# Designing a minibinder against GlcG

The target is the bacterial protein GlcG.

Target sequence: MLDLETANNIVNHIIDAARKRDDLNPMTAVVLDSGGSVICSQRQDGASPIRVDLAKGKAHGAVMMGISSRKLGERAEHQAYFIQAVNAICDGSLVAVAGGVLIRDNSGNVIGAVGVTGDTSDNDEELAVAAVEAQGLKADV

Starting binder sequence: LREAILRFAEENRGVIESIFRKHGKTYTEADKKEFEQNFVRIGIKAYRYYKARGMNAEERLRLFMKPFLVFRAESIAER

The two are predicted to dock like this:
Amino acid sequence: MLDLETANNIVNHIIDAARKRDDLNPMTAVVLDSGGSVICSQRQDGASPIRVDLAKGKAHGAVMMGISSRKLGERAEHQAYFIQAVNAICDGSLVAVAGGVLIRDNSGNVIGAVGVTGDTSDNDEELAVAAVEAQGLKADV
Amino acid sequence: LREAILRFAEENRGVIESIFRKHGKTYTEADKKEFEQNFVRIGIKAYRYYKARGMNAEERLRLFMKPFLVFRAESIAER
């Protein structure tokens, strides 16, 4: 099970990395447990208010569907109506672009997801992966 | 409801296994555990979504489950 201390470490890692980079737009990170409930979140100063919802949606779609938000986005290019139906079923909390990463323990179990938004989707995902791996966990993209 | 969703997955086990074979893989007990977890969770949410909107939730769930089963099987097998 993903505990608060580990979730805080993940979010702190992302925000600390973003703070040290002058080339990134303000970042927001949300960590969810395996049931899709928020464990913790941080939004950098200057990030717009919608960013928490976007980061949450990336993580929520990932944990509910069992694949990264990048792969959800790839599926939406060919199955837009199906992904749109799933988004509705998930209460609109599914953002199908990179930046939502599954968190797996070393046995391969999904224990949560982290969502990052603020810059390009590739940069968002890169920060998420680094933060998960820094905890000795597996990032599934 | 949970039991009905799981029964649907078991009745379509051959489809799941066929998808895994196309990716050069065998559908293991670990894969089944992962498949069923999200399949049941989303199946229940879909049923509730349809019911809350006054639709025929049983019929709508039945129509949703097959494409979702394929999606889940492919997602796991591609890994």

All structures and outcomes here are computational predictions, not assay measurements.

## Trial 1: K45→V/F71→W/S75→E/R79→Y

With K45→V/F71→W/S75→E/R79→Y, the binder is predicted to bind far more weakly than the starting design, which remains the incumbent. Originally, binder K45 and R79 form salt bridges with target D91 and D140, while F71 lies against target M65, I67, R75 and F82. The variant cannot be placed reliably. Losing two charge pairs and enlarging a well-surrounded ring may both contribute.

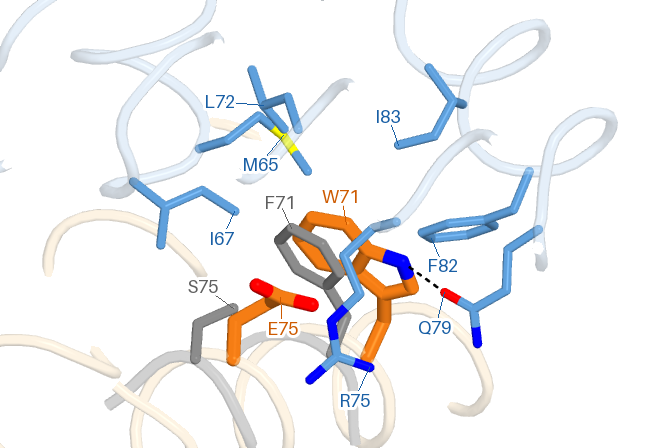
F71→W/S75→E near target M65, I67, R75 and F82, with old side chains gray, new ones orange and target residues blue. Dashes in these pictures mark polar contacts in a single prediction; the text counts only contacts that most of the models share.

## Trial 2: I44→E

The change I44→E leaves predicted binding about the same, and the incumbent stays. This position is on binder helix 2, but neither isoleucine nor glutamate keeps a contact with the target, which probably explains why adding a charge matters so little.

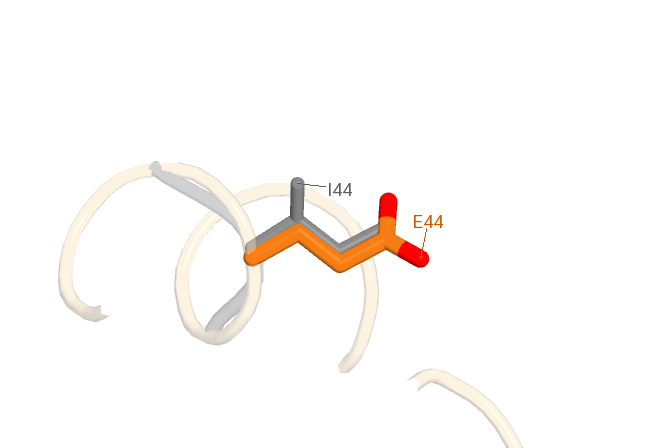
I44→E, with no target residue near enough to draw.

## Trial 3: K45→Y/A57→S/F68→L/S75→N

The variant K45→Y/A57→S/F68→L/S75→N is expected to be a weaker binder. Binder Y45 trades the salt bridge to target D91 for packing against target M64, I89 and C90. On helix 3, the smaller L68 reaches target F82 but no longer M65. Binder N75 gains a hydrogen bond to target R75, and S57 has no lasting contact. The gains apparently fail to repay the losses.

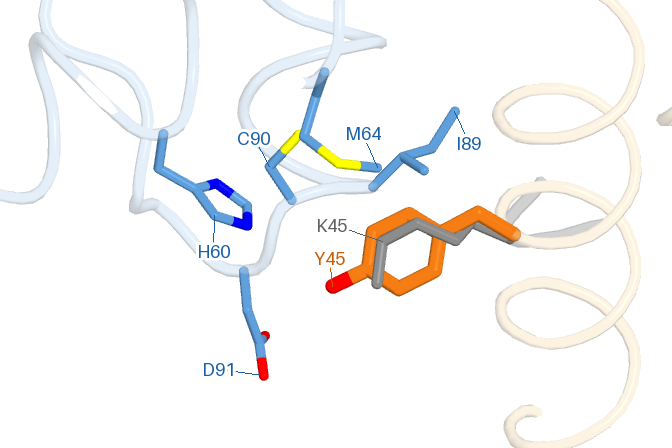
K45→Y beside target M64, I89, C90 and D91.

## Trial 4: I42→L/K45→D/Y49→Q/R79→W

Making I42→L/K45→D/Y49→Q/R79→W gives a design predicted to bind much more weakly. In the incumbent, binder I42 rests on target M64 and M65, and Y49 on target A88 and I89. No dependable arrangement emerges for the variant. Aspartate at binder position 45 could repel target D91, and tryptophan at 79 cannot keep the salt bridge to target D140.

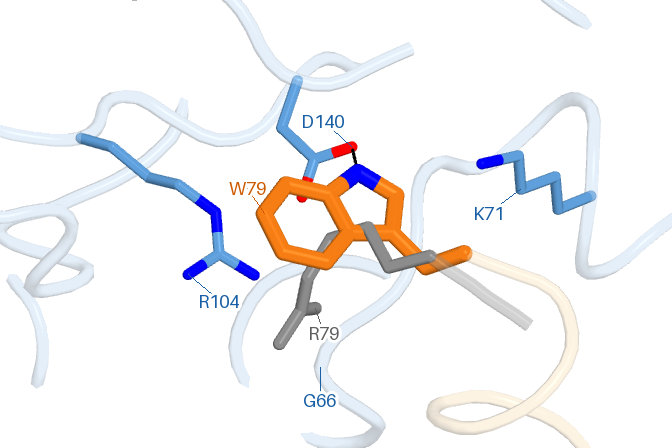
R79→W near target G66, K71, R104 and D140.

## Trial 5: E74→R/R79→D

Two charge reversals, E74→R/R79→D, are expected to make a weaker binder. Binder E74 normally pairs with target R75, and R79 with target D140. Reversal would put like charges together at both sites, although it could relieve repulsion between binder R79 and target R104. The variant's placement is uncertain, so this remains an inference.

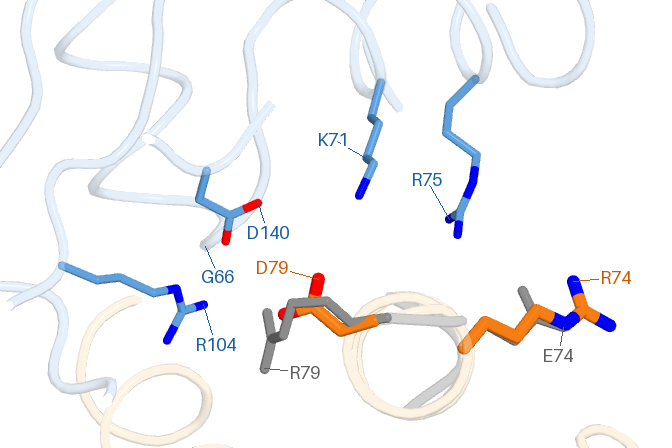
E74→R/R79→D with target R75, R104 and D140.

## Trial 6: N38→M/F64→Y/F68→I/E74→L

Much weaker binding is predicted for N38→M/F64→Y/F68→I/E74→L. The incumbent's N38 hydrogen-bonds to the backbone of target V63 and M64, while its F64 and F68 cover a hydrophobic patch around target F82. The changes remove an amide, alter both aromatic residues and delete the charge that pairs with target R75. Without a trustworthy complex, none can be singled out.

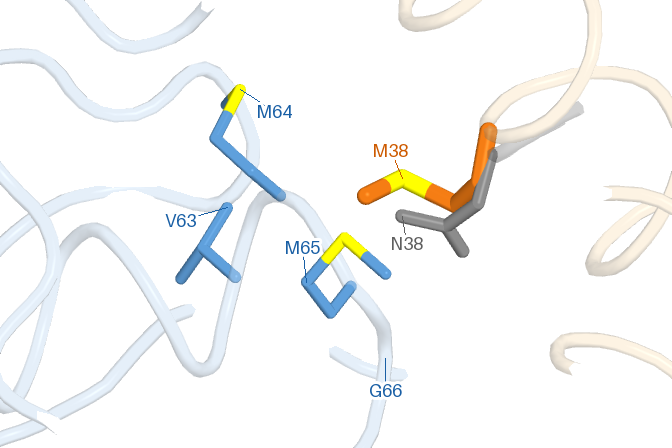
N38→M beside target V63, M64, M65 and G66.

## Trial 7: F64→W/R79→M

The binder carrying F64→W/R79→M is predicted to bind more weakly. Binder F64 fits against target F82, V86 and I89, where tryptophan may be too bulky, and methionine at 79 gives up the charge pairing with target D140. How the variant sits is unresolved, leaving either explanation open.

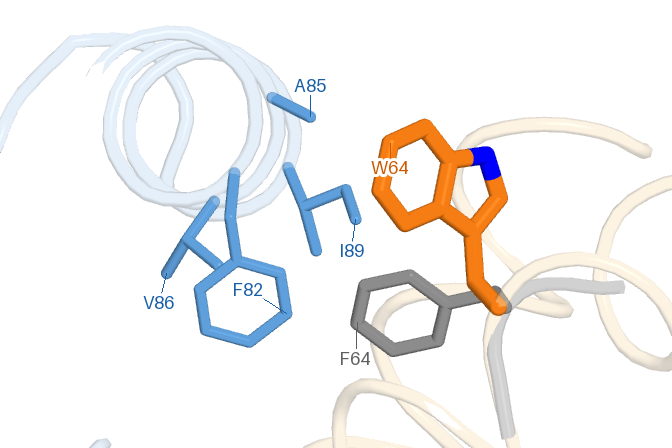
F64→W near target F82, A85, V86 and I89.

## Trial 8: Y49→P/Y50→W/R72→M/R79→Y

Together, Y49→P/Y50→W/R72→M/R79→Y are expected to yield a far weaker binder. Beforehand, binder Y49 covers target A88 and I89, Y50 grazes target I89, and R72 hydrogen-bonds to the backbone of target M65. No reliable complex is obtained afterward. Proline is a plausible culprit because it lacks the backbone NH that helix 2 relies on, but polar contacts at binder positions 72 and 79 are also at stake.

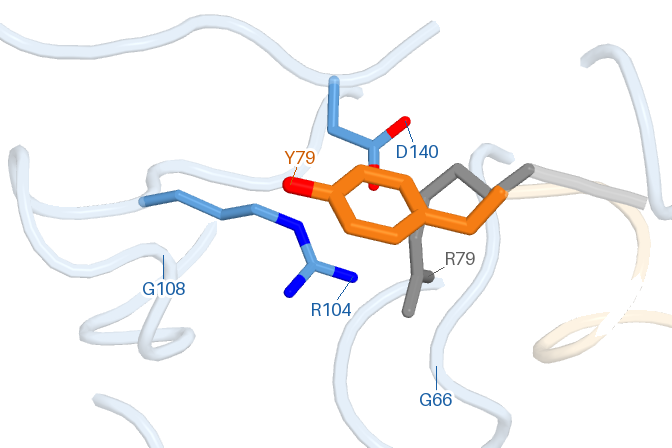
R79→Y near target G66, R104, G108 and D140.

## Trial 9: A46→M/R72→F

After A46→M/R72→F, the design is predicted to bind more weakly. Binder M46 touches target I89 just as alanine does, while F72 replaces a hydrogen bond to the target M65 backbone with nonpolar contact. Binder N38 also loses its bonds to the target backbone. These losses may outweigh gains such as a salt bridge from binder R53 to target D91.

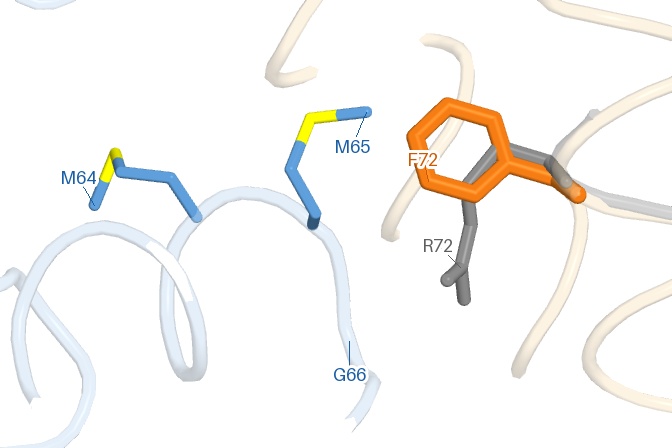
R72→F beside target M64, M65 and G66.

## Trial 10: I42→F/Y49→F/Y50→L/R72→N

A weaker binder is expected from I42→F/Y49→F/Y50→L/R72→N. A rigid ring may fit poorly where binder I42 meets target M64 and M65, and asparagine at 72 may be too short to reach the target M65 backbone. The modelled complex is too uncertain to check either idea.

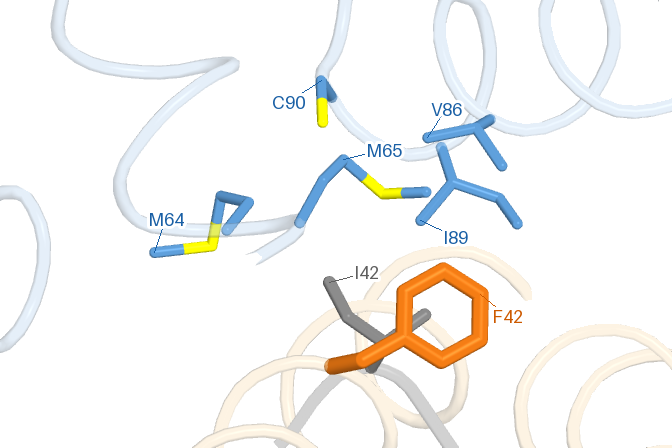
I42→F among target M64, M65, V86, I89 and C90.

## Trial 11: R41→Q

With the single change R41→Q, the design is predicted to bind far more tightly and becomes the incumbent. On helix 2, binder R41 hydrogen-bonds to the backbone of target S34 and V63 and leans on target M64. Glutamine keeps the M64 contact, and binder R72 now also rests against target G66. These contacts do not explain so large a gain; perhaps a shorter, neutral side chain is easier to accommodate on this uncharged surface.

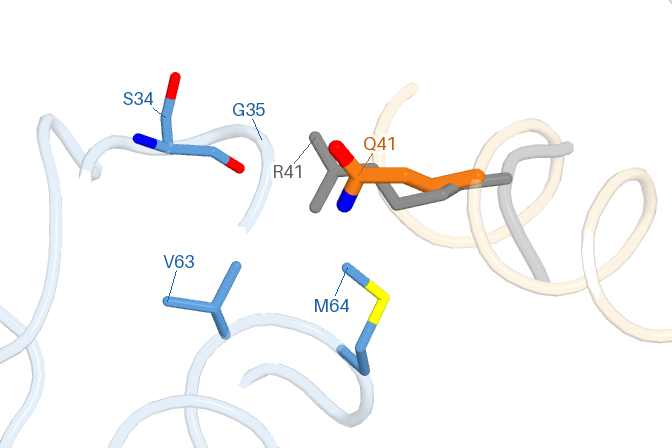
R41→Q beside target S34, G35, V63 and M64.

## Trial 12: Q37→Y/N38→R

Adding Q37→Y/N38→R to the new incumbent is expected to produce a much weaker binder. Binder Y37, like glutamine, only brushes target S34. Binder R38 turns a glancing contact into hydrogen bonds to the backbone of target S34 and V63, but R72 loses its hold on target G66. A local gain may therefore come at the cost of fit nearby.

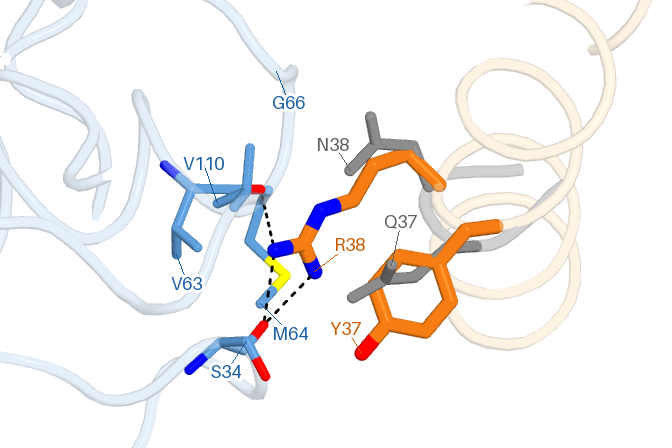
Q37→Y/N38→R near target S34, V63, M64 and G66.

## Trial 13: N38→R/I42→M

The variant N38→R/I42→M is predicted to bind more tightly, and both changes are carried forward. Binder R38 again bonds to the backbone of target S34 and V63. Where the incumbent's I42 makes only light contact, M42 settles against target M64, I89 and C90, although binder F64 loses target V86. Methionine's flexible reach plausibly suits this hydrophobic patch, but the comparison with trial 12 does not isolate it, since Y37 is also absent.

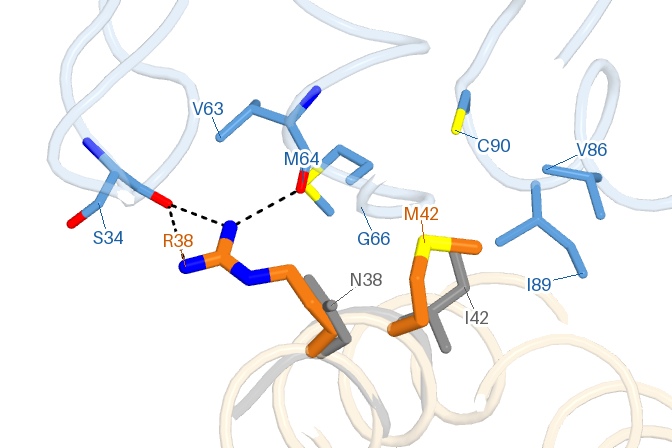
N38→R/I42→M with target S34, V63, M64, I89 and C90.

## Trial 14: Q37→Y/L63→E

With Q37→Y/L63→E, the design is expected to be a stronger binder and takes over as incumbent. Binder Y37 now hydrogen-bonds to target S34, as Q41 withdraws from target S34 and M64, and binder F71 gains target L72. Binder position 63 has no persistent contact either way, though an indirect effect is possible. Y37 and R38 fare poorly together in trial 12, so their value appears to depend on the rest of the binder.

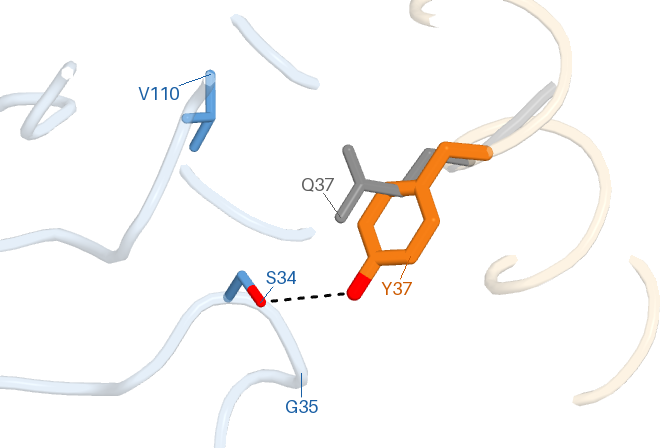
Q37→Y beside target S34, G35 and V110.

## Trial 15: K33→R/R38→I/Q41→K/P67→F

The prediction for K33→R/R38→I/Q41→K/P67→F is weaker binding. Binder I38 offers only packing, while K41 takes over the bonds to the backbone of target S34 and V63. Binder F67 touches target F82 as proline does, and R33 stays off the interface. Elsewhere, binder Y37 and R72 lose hydrogen bonds to target S34 and M65, respectively. Those losses, or the return of positive charge at 41, may be responsible.

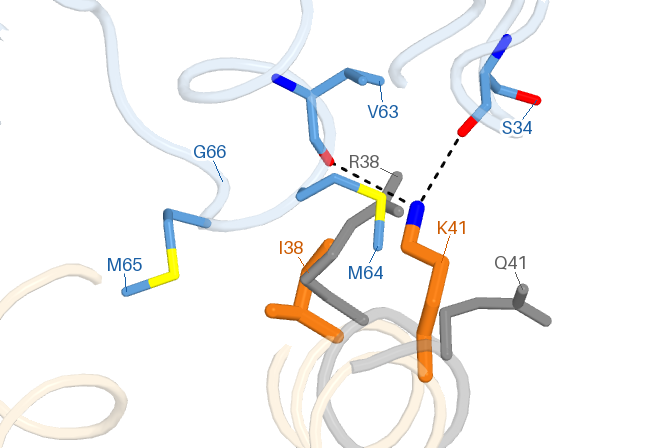
R38→I/Q41→K near target S34, V63, M64, M65 and G66.

## Trial 16: K45→M/F68→V

The design with K45→M/F68→V is predicted to bind far more weakly. Binder M45 preserves lysine's packing against target I89 and C90 but drops its charge. The small V68 loses target M65, echoing leucine in trial 3. Binder F64 also slips off target F82, and R53 loses its salt bridge to target D91. The ring at 68 may help seat helix 3, though either change could contribute.

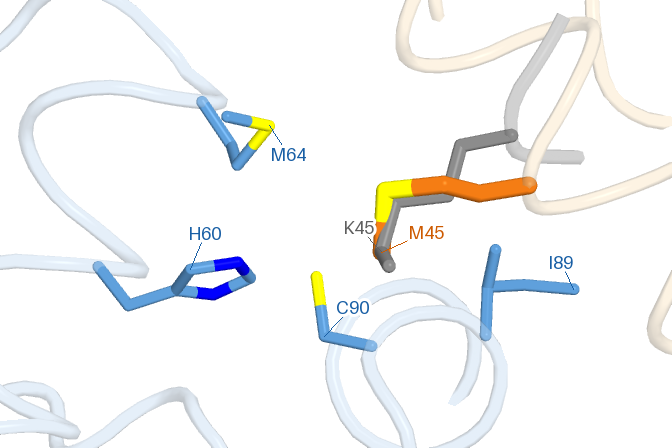
K45→M beside target H60, M64, I89 and C90.

## Trial 17: Y49→V/F64→W/F71→I/R72→T

A much weaker binder is expected from Y49→V/F64→W/F71→I/R72→T. The incumbent's F71 spans target M65, I67, L72, R75 and F82, and its R72 bonds to the backbone of target M65 and G66. The variant has no well-defined position on the target. Valine, isoleucine and threonine are smaller than the residues they replace and branch near the backbone, so they may compromise both reach and helix stability.

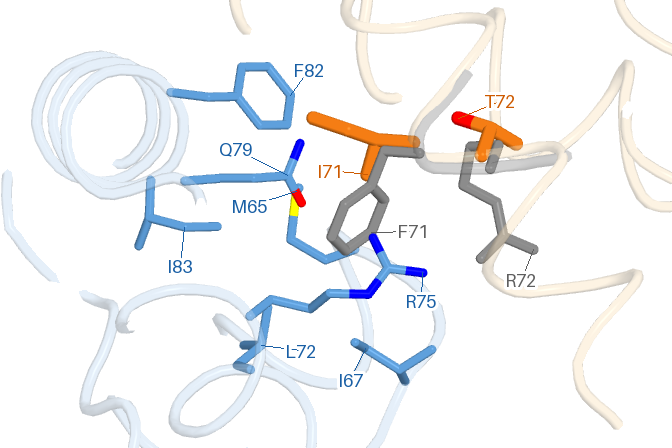
F71→I/R72→T, overlaid on the earlier design's pose, near target M65, I67, L72, R75 and F82.

## Trial 18: R72→Q

Carrying R72→Q as its only new change, the binder is predicted to bind more weakly. Glutamine retains the hydrogen bond to the target M65 backbone but not the one to G66. The effect spreads to helix 2: binder R38 loses its bonds to target S34 and V63, and Y37 shifts from target S34 toward V63 and V110. In this setting, the longer arginine seems to help hold both helices in register.

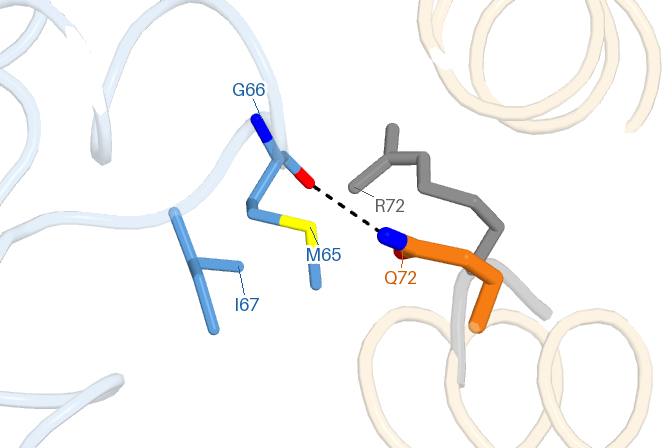
R72→Q beside target M65, G66 and I67.

## Trial 19: E17→L/R38→N/P67→K/R72→Q

The combination E17→L/R38→N/P67→K/R72→Q is expected to give a stronger binder and becomes the incumbent. Binder Q72 again bonds to the target M65 backbone, while the restored N38 only skims target V63 and G66. Binder Y37 and Q41 gain bonds to the target S34 backbone, although E74 loses its salt bridge to target R75.

Binder K67 keeps the contact with target F82, and removing proline may steady helix 3. L17, on binder helix 1, makes no regular contact. Since R72→Q alone is unfavorable, its companions evidently offset or alter its effect, but their individual shares are unknown.

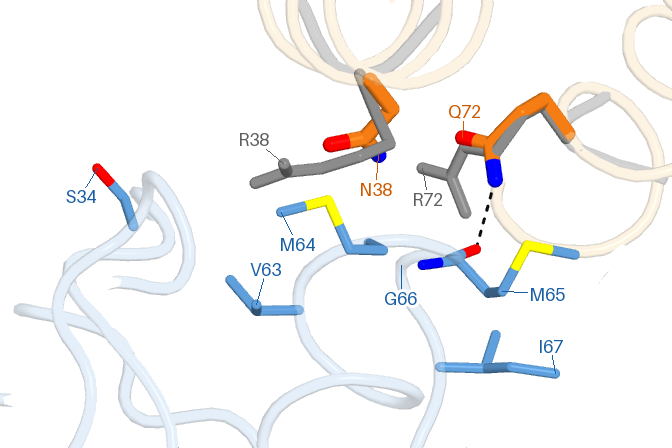
R38→N/R72→Q near target S34, V63, M65 and G66.

## The resulting design

The design from trial 19 is the best overall and is predicted to bind far more tightly than the start. It carries E17→L/Q37→Y/R41→Q/I42→M/L63→E/P67→K/R72→Q, with position 38 back to asparagine.

Final binder sequence: LREAILRFAEENRGVILSIFRKHGKTYTEADKKEFEYNFVQMGIKAYRYYKARGMNAEERLREFMKKFLVFQAESIAER

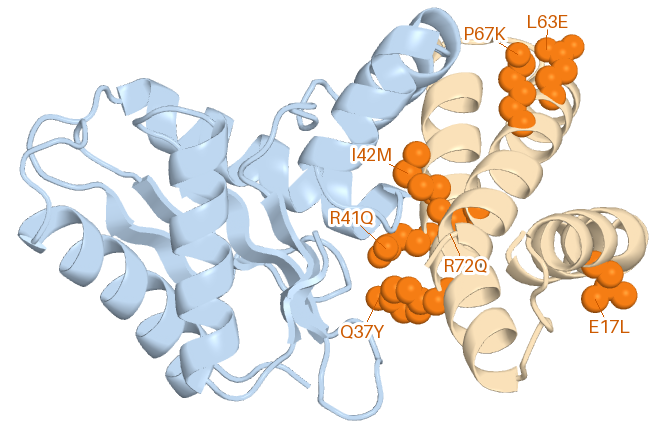
The whole final complex, with the target pale blue, the binder pale orange and side chains that differ from the start as orange spheres.

## What GlcG wants from a binder

The predictions favor broad hydrophobic coverage from two helices. On binder helix 3, phenylalanines at 64, 68 and 71 cover target M65, I67, F82 and I89. On helix 2, a flexible methionine at 42 reaches target M64, M65 and C90, while binder K45, A46 and Y49 gather around target I89.

Around this core, the predictions favor side chains that can hydrogen-bond to exposed backbone: binder Y37 and Q41 at target S34, and glutamine or arginine at 72, depending on context, at target M65. Glutamine in place of arginine at 41 is the only gain traced to a single change. Salt bridges from binder E34 and E78 to target R104 and R75 complete the interface.

The predictions disfavor replacing the binder's aromatic residues at 49, 64, 68 and 71, or removing the positive charges at 45 and 79, although all of that evidence comes from combined changes. Binder positions 37, 38 and 72 are best judged together with their surroundings, because the same change can accompany tighter predicted binding in one design and weaker predicted binding in another.